A nanobody against a bacterial phospholipase D-like domain-containing protein

The starting design is a 115-residue nanobody, modelled against a bacterial phospholipase D-like domain-containing protein.

Starting design: EVQLVESGGGLVQAGESLRLSCAASGSISKRYSSGWYRQPPGKQREGVAAIASNGSTSYAESVKGRFAISKANAKNTVYLQMNSLRPEDTAVYYCKVIIGGVLYWGQGTQVTVSS

Target: MEDLNKFQIDNDGNYNERFIDNSIESPTGTKVYFRDIENHLLAHIKQADAVFGAVAWLTSYSILDALAEKDNVSIIVQKEDFLRPDVGSRTDFKSTLRTKYNNLTCVLTRYSFGNILSSVSVLGDPSIEPVRCVGNHNRDKTPAFPRMHNKFLIFAKVEASLEEYGIEKVTPYAVWTGSFNLTKNATMSLENALYITEPAIVEAYFKEYGQIAAMSEELDWRSDWVAPEWRIGT

The two are predicted to dock like this:
């Protein structure tokens, strides 16, 4: 399997082993990345107090290890065959992925988010799972469509708060989006990613995360996901 | 199950210091947030100081510069250093800890500041 990022067209139109890196930062601080995308993402994860998001696939061990160092992670993934006990062969991949997901933490509560997570289950347990899932699932063990196909993360600052139900206050400050799945394969693919700090855009993505979260369910490695019933709202 | 044991309260004169401790018993994660709250006589419980899991702190305006919250993660203990105490600091002080989204409260310790 060839790394597509290693091909570059020279001034004579001939291939060589390196792409020109057209990555740039705008005057307002928006960044676009075309090369070395995973390392840029890892740097932004390192800076954040908390990471939230909706990504179709979250399987990169490097990214999962970086997320495991954060106190606060909550990411919504697409229901996929590699998350199911009843599809595919038993492999070290599924076991390793489960271990990596189990290393993720979130100590925030639904009350730390104002109204963003008010529609997620409130059966007296205000905790937030580090990984939740969403998507259609069919009874015949074949892929189901339509999908949740986003690839965005939200980076946030966490500060102490004196509110009685929420000791911590979450302030989103940036969004990461683009084509880059959080997978090893994406590091060898031609992808793009944006890092955006414009407050109105960050707020819009945070609200979108909250809506997707309201449709999500906890990840159950034992479930075959046949016809799950969805509840939206209260 | 986590139990919180508060200590360090008592009777002091105005201008003196106290250090409150809140020790979590049982097996807990090192990733938690904590705070101190107080209920003055005849008033509602109010926030005093909080420390997030990442070490960020916040204080009520009335105690800024006089009180300091800290954690000793190796001991699963949260401290409230209270300096330059005033009669209006008289209250029952409660420790709160959040671990994995679950709230735990201490039983409260009385602090009385005489003039």
């Amino acid at each position: 399997m060839e790394d597509l990022n290693k091909f570059q067209i020279d001034n004579d139109g001939n291939y060589n082993e390196r792409f020109i890196d057209n990555s740039i930062e705008s005057p307002t601080g928006t960044k676009v990345y075309f090369r070395d995308i995973e390392n840029h993402l890892l740097a932004h994860i390192k800076q954040a107090d908390a990471v939230f998001g909706a990504v179709a696939w979250l399987t990169s061990y490097s990214i999962l290890d970086a997320l495991a160092e954060k106190d606060n992670v909550s990411i919504i993934v697409q229901k996929e065959d590699f998350l199911r006990p009843d599809v595919g062969s038993r492999t070290d991949f599924k076991s390793t992925l489960r271990t990596k997901y189990n290393n993720l933490t979130c100590v925030l509560t639904r009350y730390s988010f104002g109204n963003i997570l008010s529609s997620v289950s409130v059966l007296g347990d205000p905790s937030i799972e580090p990984v939740r899932c969403v998507g259609n699932h069919n009874r015949d063990k074949t892929p189901a469509f339509p999908r949740m196909h986003n690839k965005f993360l939200i980076f946030a600052k966490v500060e102490a708060s004196l509110e009685e139900y929420g000791i911590e206050k979450v302030t989103p400050y940036a969004v990461w989006t683009g084509s880059f799945n959080l997978t090893k394969n994406a590091t060898m693919s031609l992808e793009n990613a944006l890092y955006i700090t414009e407050p109105a855009i960050v707020e819009a993505y945070f609200k979108e995360y909250g809506q997707i979260a309201a449709m999500s369910e906890e990840l159950d490695w034992r479930s075959d996901w046949v016809a799950p019933e969805w509840r939206i709202g209260t | 199950e986590v139990q919180l044991v508060e200590s360090g309260g008592g009777l002091v004169q105005a201008g003196e210091s106290l250090r409150l401790s809140c020790a979590a018993s049982g097996s807990i994660s090192k990733r938690y947030s904590s705070g101190w709250y107080r209920q003055p006589p005849g008033k509602q419980r109010e926030g005093v100081a909080a420390i997030a899991s990442n070490g960020s702190t916040s204080y009520a305006e009335s105690v800024k510069g006089r009180f300091a919250i800290s954690k000793a993660n190796a001991k699963n203990t949260v401290y409230l250093q209270m300096n330059s105490l005033r009669p209006e600091d008289t209250a029952v002080y409660y420790c709160k800890v959040i671990i994995g989204g679950v709230l735990y409260w201490g039983q409260g310790t009385q602090v009385t500041v005489s003039s």

The nanobody sits against the target's 158–168 stretch, two strands joined by an acidic loop. CDR2 lies along the strands, CDR3 meets target E164, Y165 and I167, and CDR1 reaches target D71. Numbering is sequential along each chain, not by an antibody scheme.

All structures and binding effects here are computed, not measured, and may be mistaken. Each variant changes the incumbent, the best design so far.

1. What do A52N, S53V and I98L do? Binder A52 rests against target A160 and E168, S53 hydrogen-bonds to target D71 and E168, and I98 contacts target I167.

Prediction: Binding is about unchanged, and the incumbent stays. N52 keeps only target A160. V53 trades hydrogen bonds for packing against target D71 and V107, and L98 adds target T109. New packing may offset lost polar contacts.

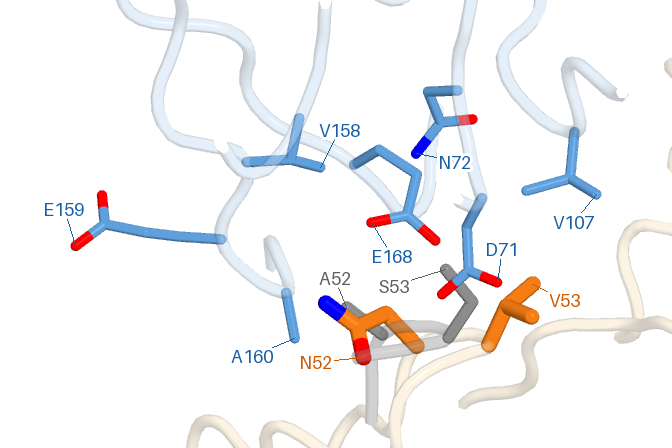
S53V and A52N near target D71, V107, A160 and E168, with old side chains gray, new ones orange and target residues blue. These views use one predicted model apiece and draw its polar contacts as dashes; some don't hold up in repeat predictions, and the text doesn't count them.

2. How do A52R, S56D and L103F fare? Binder A52 and S56 lie along the target strands, S56 touching E159 and bonding to A160's backbone. Binder L103 contacts target Y165.

Prediction: These changes greatly diminish binding, and no reliable pose emerges. Arginine may be too bulky for position 52, though no change is isolated.

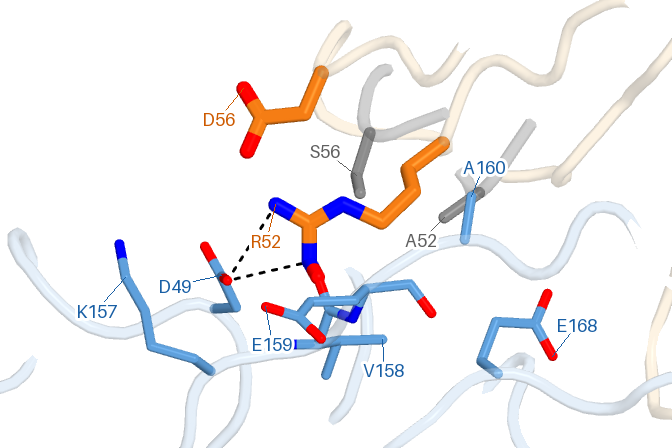
A52R and S56D near target E159, A160 and E168.

3. What follows from S33Y and Y59V? Binder S33 nestles against target I167 and E168, while Y59 grazes target L162.

Prediction: Binding is weaker. Y33 reaches target L108 but leaves I167, and V59 remains peripheral. Binder S53 loses hydrogen bonds to target D71 and E168, suggesting that the ring displaces CDR2.

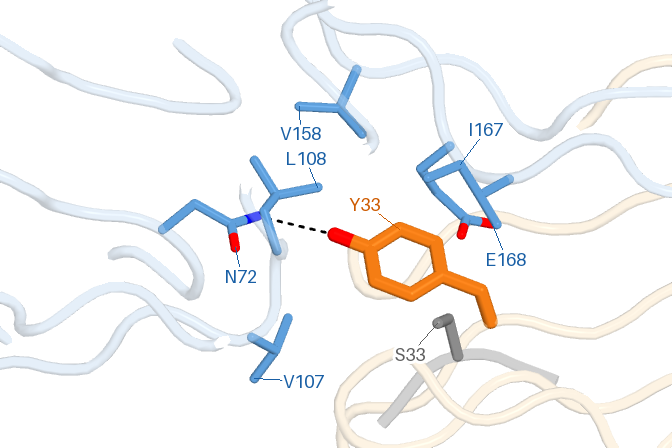
S33Y near target L108, I167 and E168.

4. What about N54K, I98L and G101A? Binder N54 hydrogen-bonds to target D49 and V158's backbone, I98 meets target I167, and G101 skims target loops around T109 and P126.

Prediction: Binding is much weaker, with no dependable pose. Losing the asparagine's bonds may contribute, but the cause is unresolved.

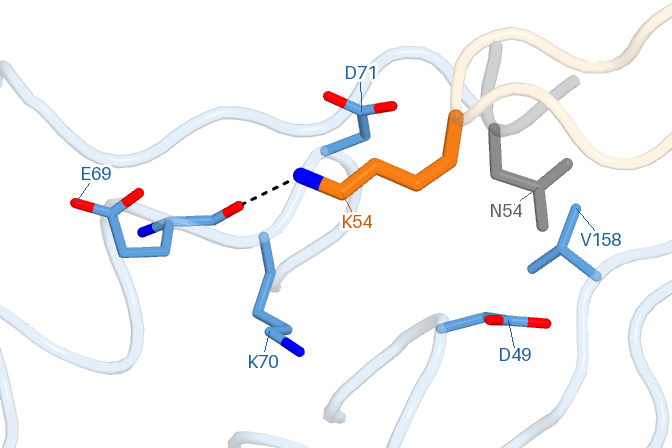
N54K near target D49, D71 and V158.

5. Where do V102A and L103Q lead? Binder V102 has no lasting target contact, and L103 leans on target Y165.

Prediction: The pair boosts binding and becomes the incumbent. A102 stays clear, and Q103 only brushes target Y165. Binder S53 lets go of target D71, and R31 of target A68. These contacts do not explain the gain.

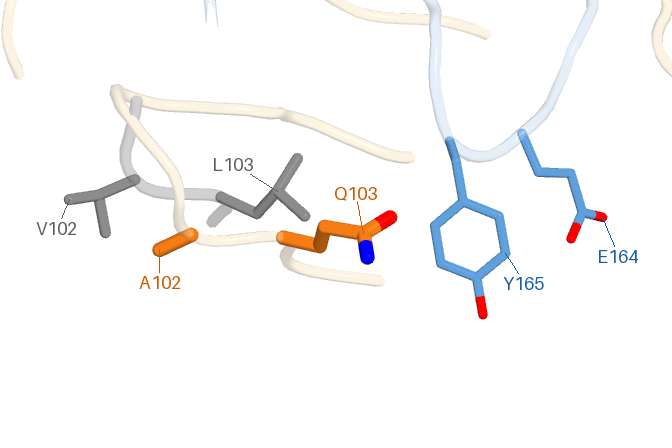
L103Q and V102A with target E164 and Y165.

6. What happens with R31I and A52D? Binder R31 forms a salt bridge with target D71 and a hydrogen bond with T105. Binder A52 adjoins target A160 and E168.

Prediction: Binding falls sharply, and the pose is uncertain. Removing a positive charge and placing a negative one beside target E168 could each be costly on this acidic surface.

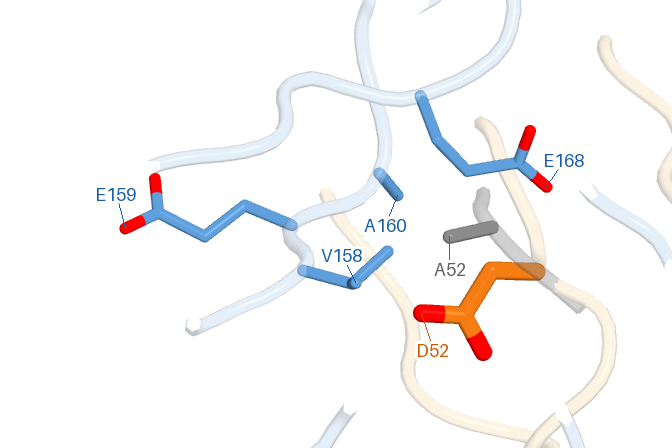
A52D near target A160 and E168.

7. What do S56D and I98G bring? Binder S56 contacts target E159 and A160's backbone, and I98 lies against target I167.

Prediction: Together they diminish binding. D56 preserves the serine's contacts, while G98 hardly reaches target I167. Glycine may loosen CDR3.

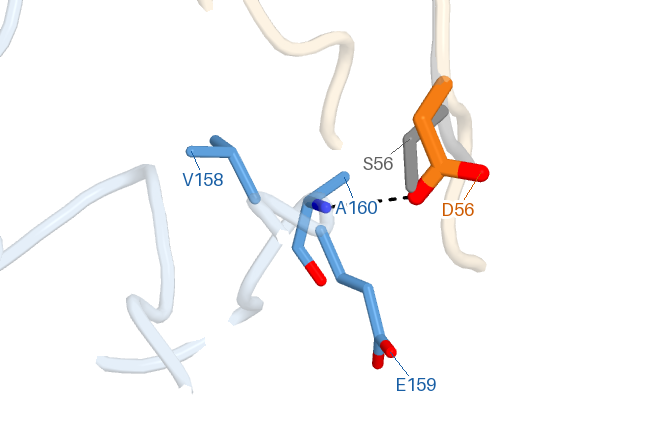
S56D beside target V158, E159 and A160.

8. How do R31S, S56Y and S58Y compare? Binder R31 holds target D71 and T105, while S56 and S58 sit against target E159 and A160.

Prediction: Binding is far weaker, and no pose is trustworthy. Serine cannot form the salt bridge, and the tyrosines may crowd the strand.

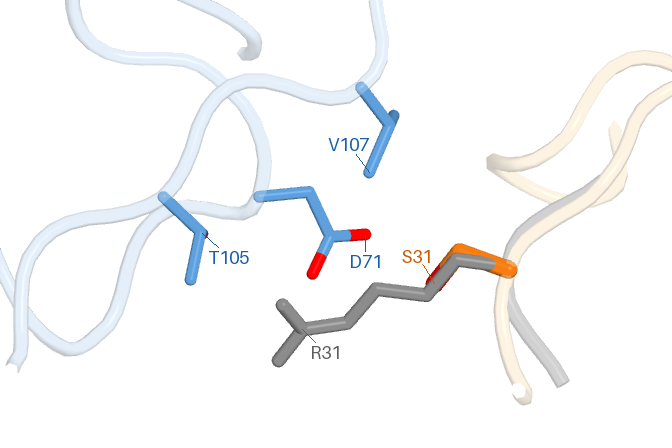
R31S, overlaid on the earlier design's pose, with target D71, T105 and V107.

9. What comes of S34H, I51G and N54K? Binder S34 and I51 graze target I167, I51 also A160, and N54 bonds to target V158's backbone.

Prediction: Weaker binding results. H34 and G51 remain marginal, and K54 exchanges the backbone bond for a salt bridge with target D71. That may be a poor trade, or glycine may destabilize the binder's strand.

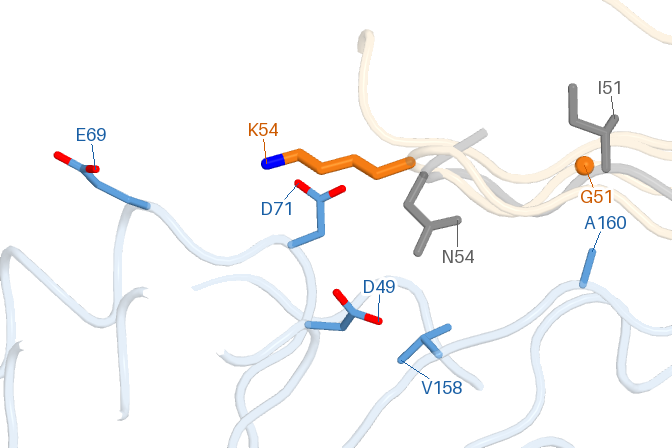
N54K and I51G near target D71, V158 and A160.

10. What is the effect of S33R and I98V? Both original residues contact target I167, and binder S33 also meets target E168.

Prediction: Binding drops steeply. R33 gains a salt bridge with target E168 and a bond to V107's backbone, while V98 loses steady contact. Binder S53 loses its bonds to target E168, though it regains target D71. Arginine may be taking CDR2's partner.

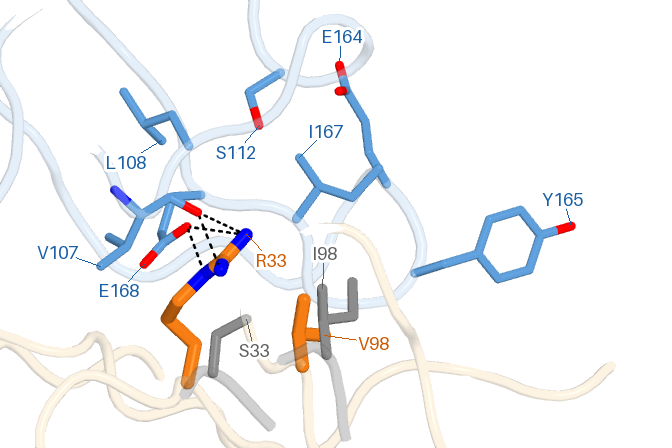
S33R and I98V near target V107, I167 and E168.

11. How do I98L and G101L perform? Binder I98 touches target I167, and G101 hovers near target T109 and D125–S127.

Prediction: This pair diminishes binding. L101 settles against target P126, but L98 scarcely meets I167. The new contact apparently cannot compensate for a poorer CDR3 fit.

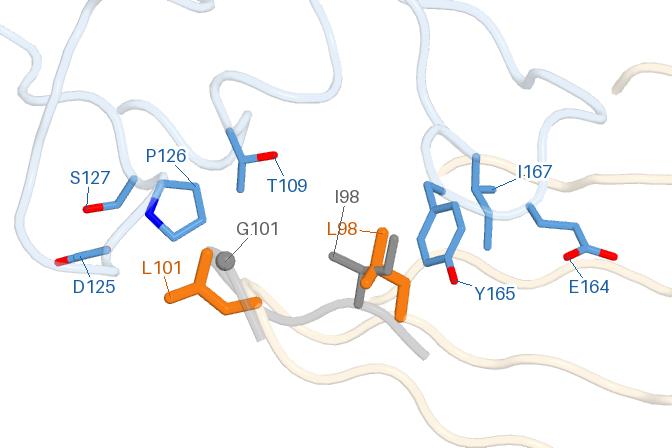
G101L and I98L near target P126 and I167.

12. What if S56D accompanies I98T? Binder S56 again starts against target E159 and A160, and I98 against target I167.

Prediction: Binding holds about level, so the incumbent remains. D56 keeps the contacts, and T98 just brushes target I167. Only position 98 differs from variant 7, so threonine suits it better than glycine, perhaps by restraining the backbone.

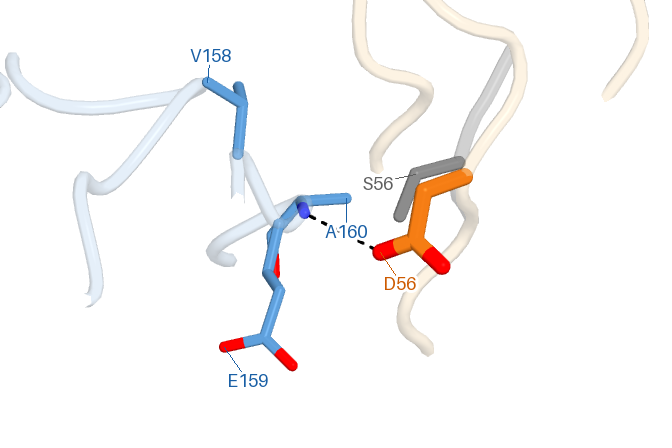
S56D with target V158, E159 and A160.

13. What do R31T, K96N and G101W produce? Binder R31 engages target D71 and T105, K96 contacts target I167 and E164's backbone, and G101 skirts target P126.

Prediction: They diminish binding severely. T31 merely grazes target V107, N96 bonds to target Y165's backbone, and W101 meets target P126. Framework R45 also loses a salt bridge with target E164. The lost charge pairs plausibly matter most.

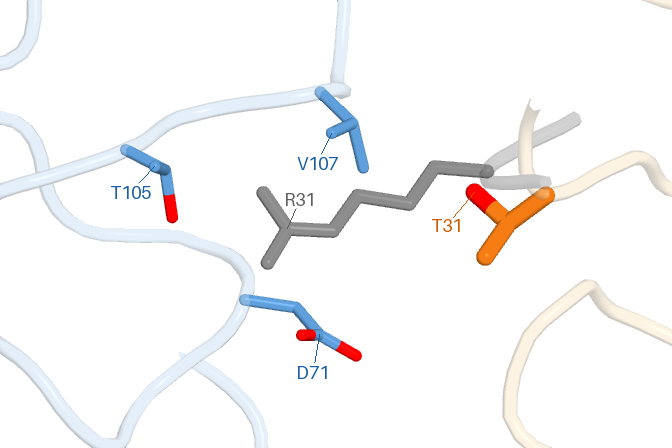
R31T near target D71, T105 and V107.

14. How about G35I and G101K? Binder G35 lightly touches target I167, and G101 the target's D125–S127 loop.

Prediction: Binding weakens. I35 contacts target L162 and I167, and K101 forms a salt bridge with target D125. However, framework Y37 and W105 leave target E164, and binder K96 leaves target I167. Isoleucine may wedge the surfaces apart.

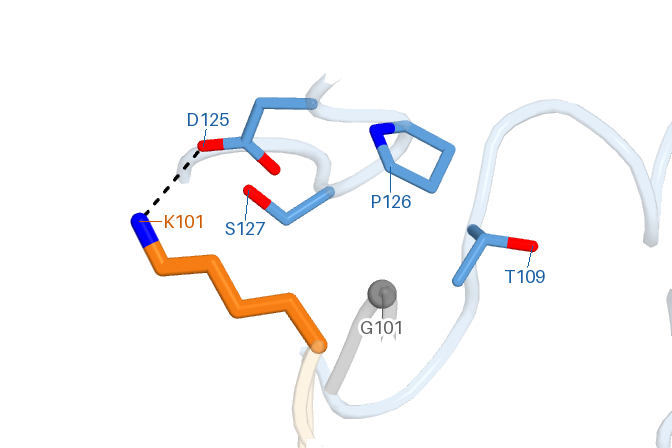
G101K near target D125, P126 and S127.

15. What results from S53A, I98S and G101P? Binder S53 bonds to target E168 through side chain and backbone, I98 contacts target I167, and G101 skims target P126.

Prediction: Binding is stronger, making this the incumbent. A53 keeps the backbone bond, S98 only grazes target I167, and P101 rests against target P126. Leucine and tryptophan reached P126 too, so proline's stiffness may be what helps, although no change can be credited alone.

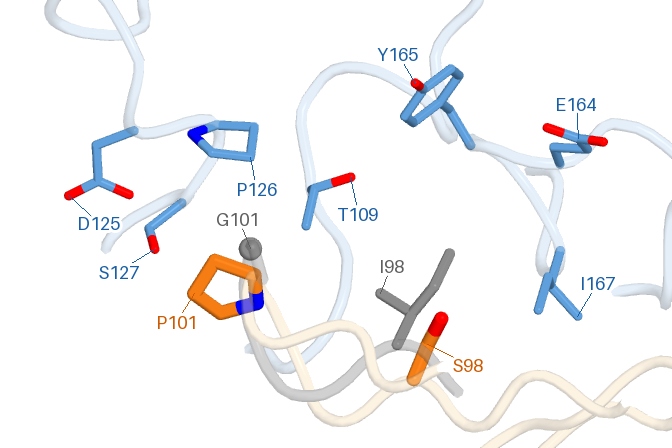
G101P and I98S near target P126 and I167.

16. What do S33D and G100R yield? Binder S33 abuts target I167 and E168, and G100 passes close to target V107 and T109.

Prediction: Binding is greatly diminished, without a credible pose. Target E168 may repel the aspartate, and arginine may not fit the CDR3 turn.

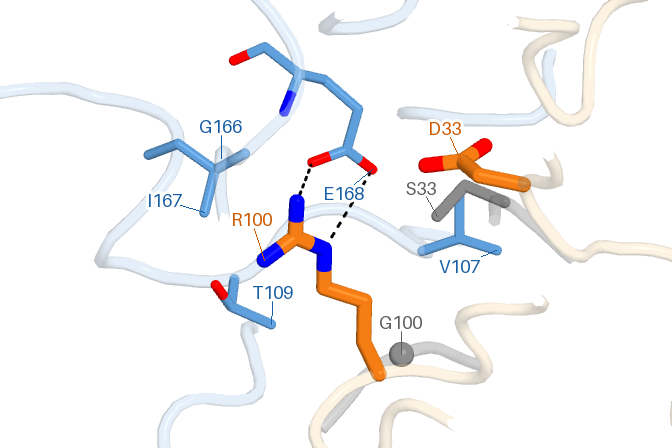
G100R and S33D near target V107, T109, I167 and E168.

17. What happens when R31F joins G100R? Binder R31 pairs with target D71, and G100 borders target V107 and T109.

Prediction: Much weaker binding follows. F31 finds no stable partner, R100 brushes target T105 and C106, and binder P101 leaves target P126. Both the lost salt bridge and a shifted CDR3 probably contribute.

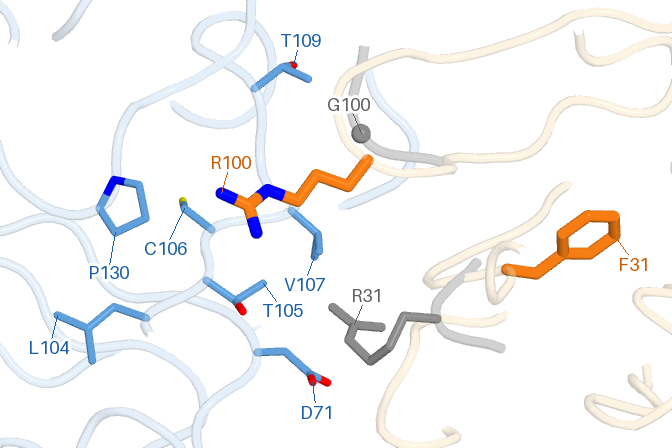
G100R and R31F near target D71, T105, C106 and V107.

The best design is variant 15, carrying S53A, I98S, G101P, V102A and L103Q. Its modelled interface is confident, and its predicted binding is far stronger than the starting design's.

Final design: EVQLVESGGGLVQAGESLRLSCAASGSISKRYSSGWYRQPPGKQREGVAAIAANGSTSYAESVKGRFAISKANAKNTVYLQMNSLRPEDTAVYYCKVSIGPAQYWGQGTQVTVSS

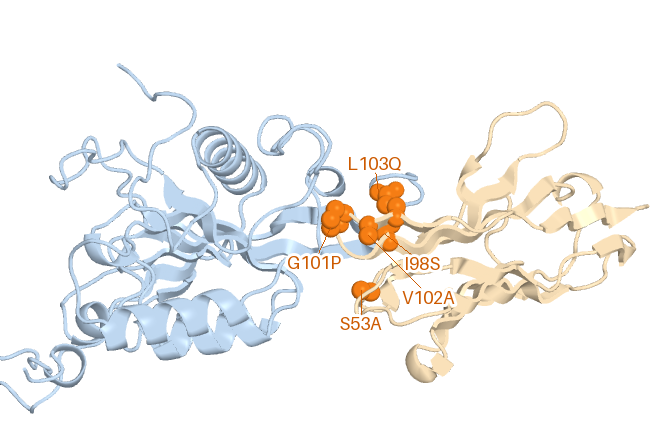
The final complex, with the target pale blue, the binder pale orange and side chains that differ from the start as orange spheres.

The predictions favor positive charge facing this target's acidic loops: binder R31 with target D71, and binder R45 and K96 at target E164, flanked by binder Y37 and W105. Every variant replacing R31 fares far worse, though each carries other changes.

Along the target strands, they favor small side chains at binder 33, 52, 53, 56 and 58, with N54, S56 and A53 hydrogen-bonding to target V158, A160 and E168. In CDR3, the favored combination is a small polar residue at 98, glycine at 100, proline at 101 against target P126, then alanine and glutamine.

The predictions argue against bulk or charge at binder 33, charge at 52, lysine at 54, glycine at 98 and arginine at 100, mostly on evidence from combined changes. They also discourage adding salt bridges at the expense of existing close contacts.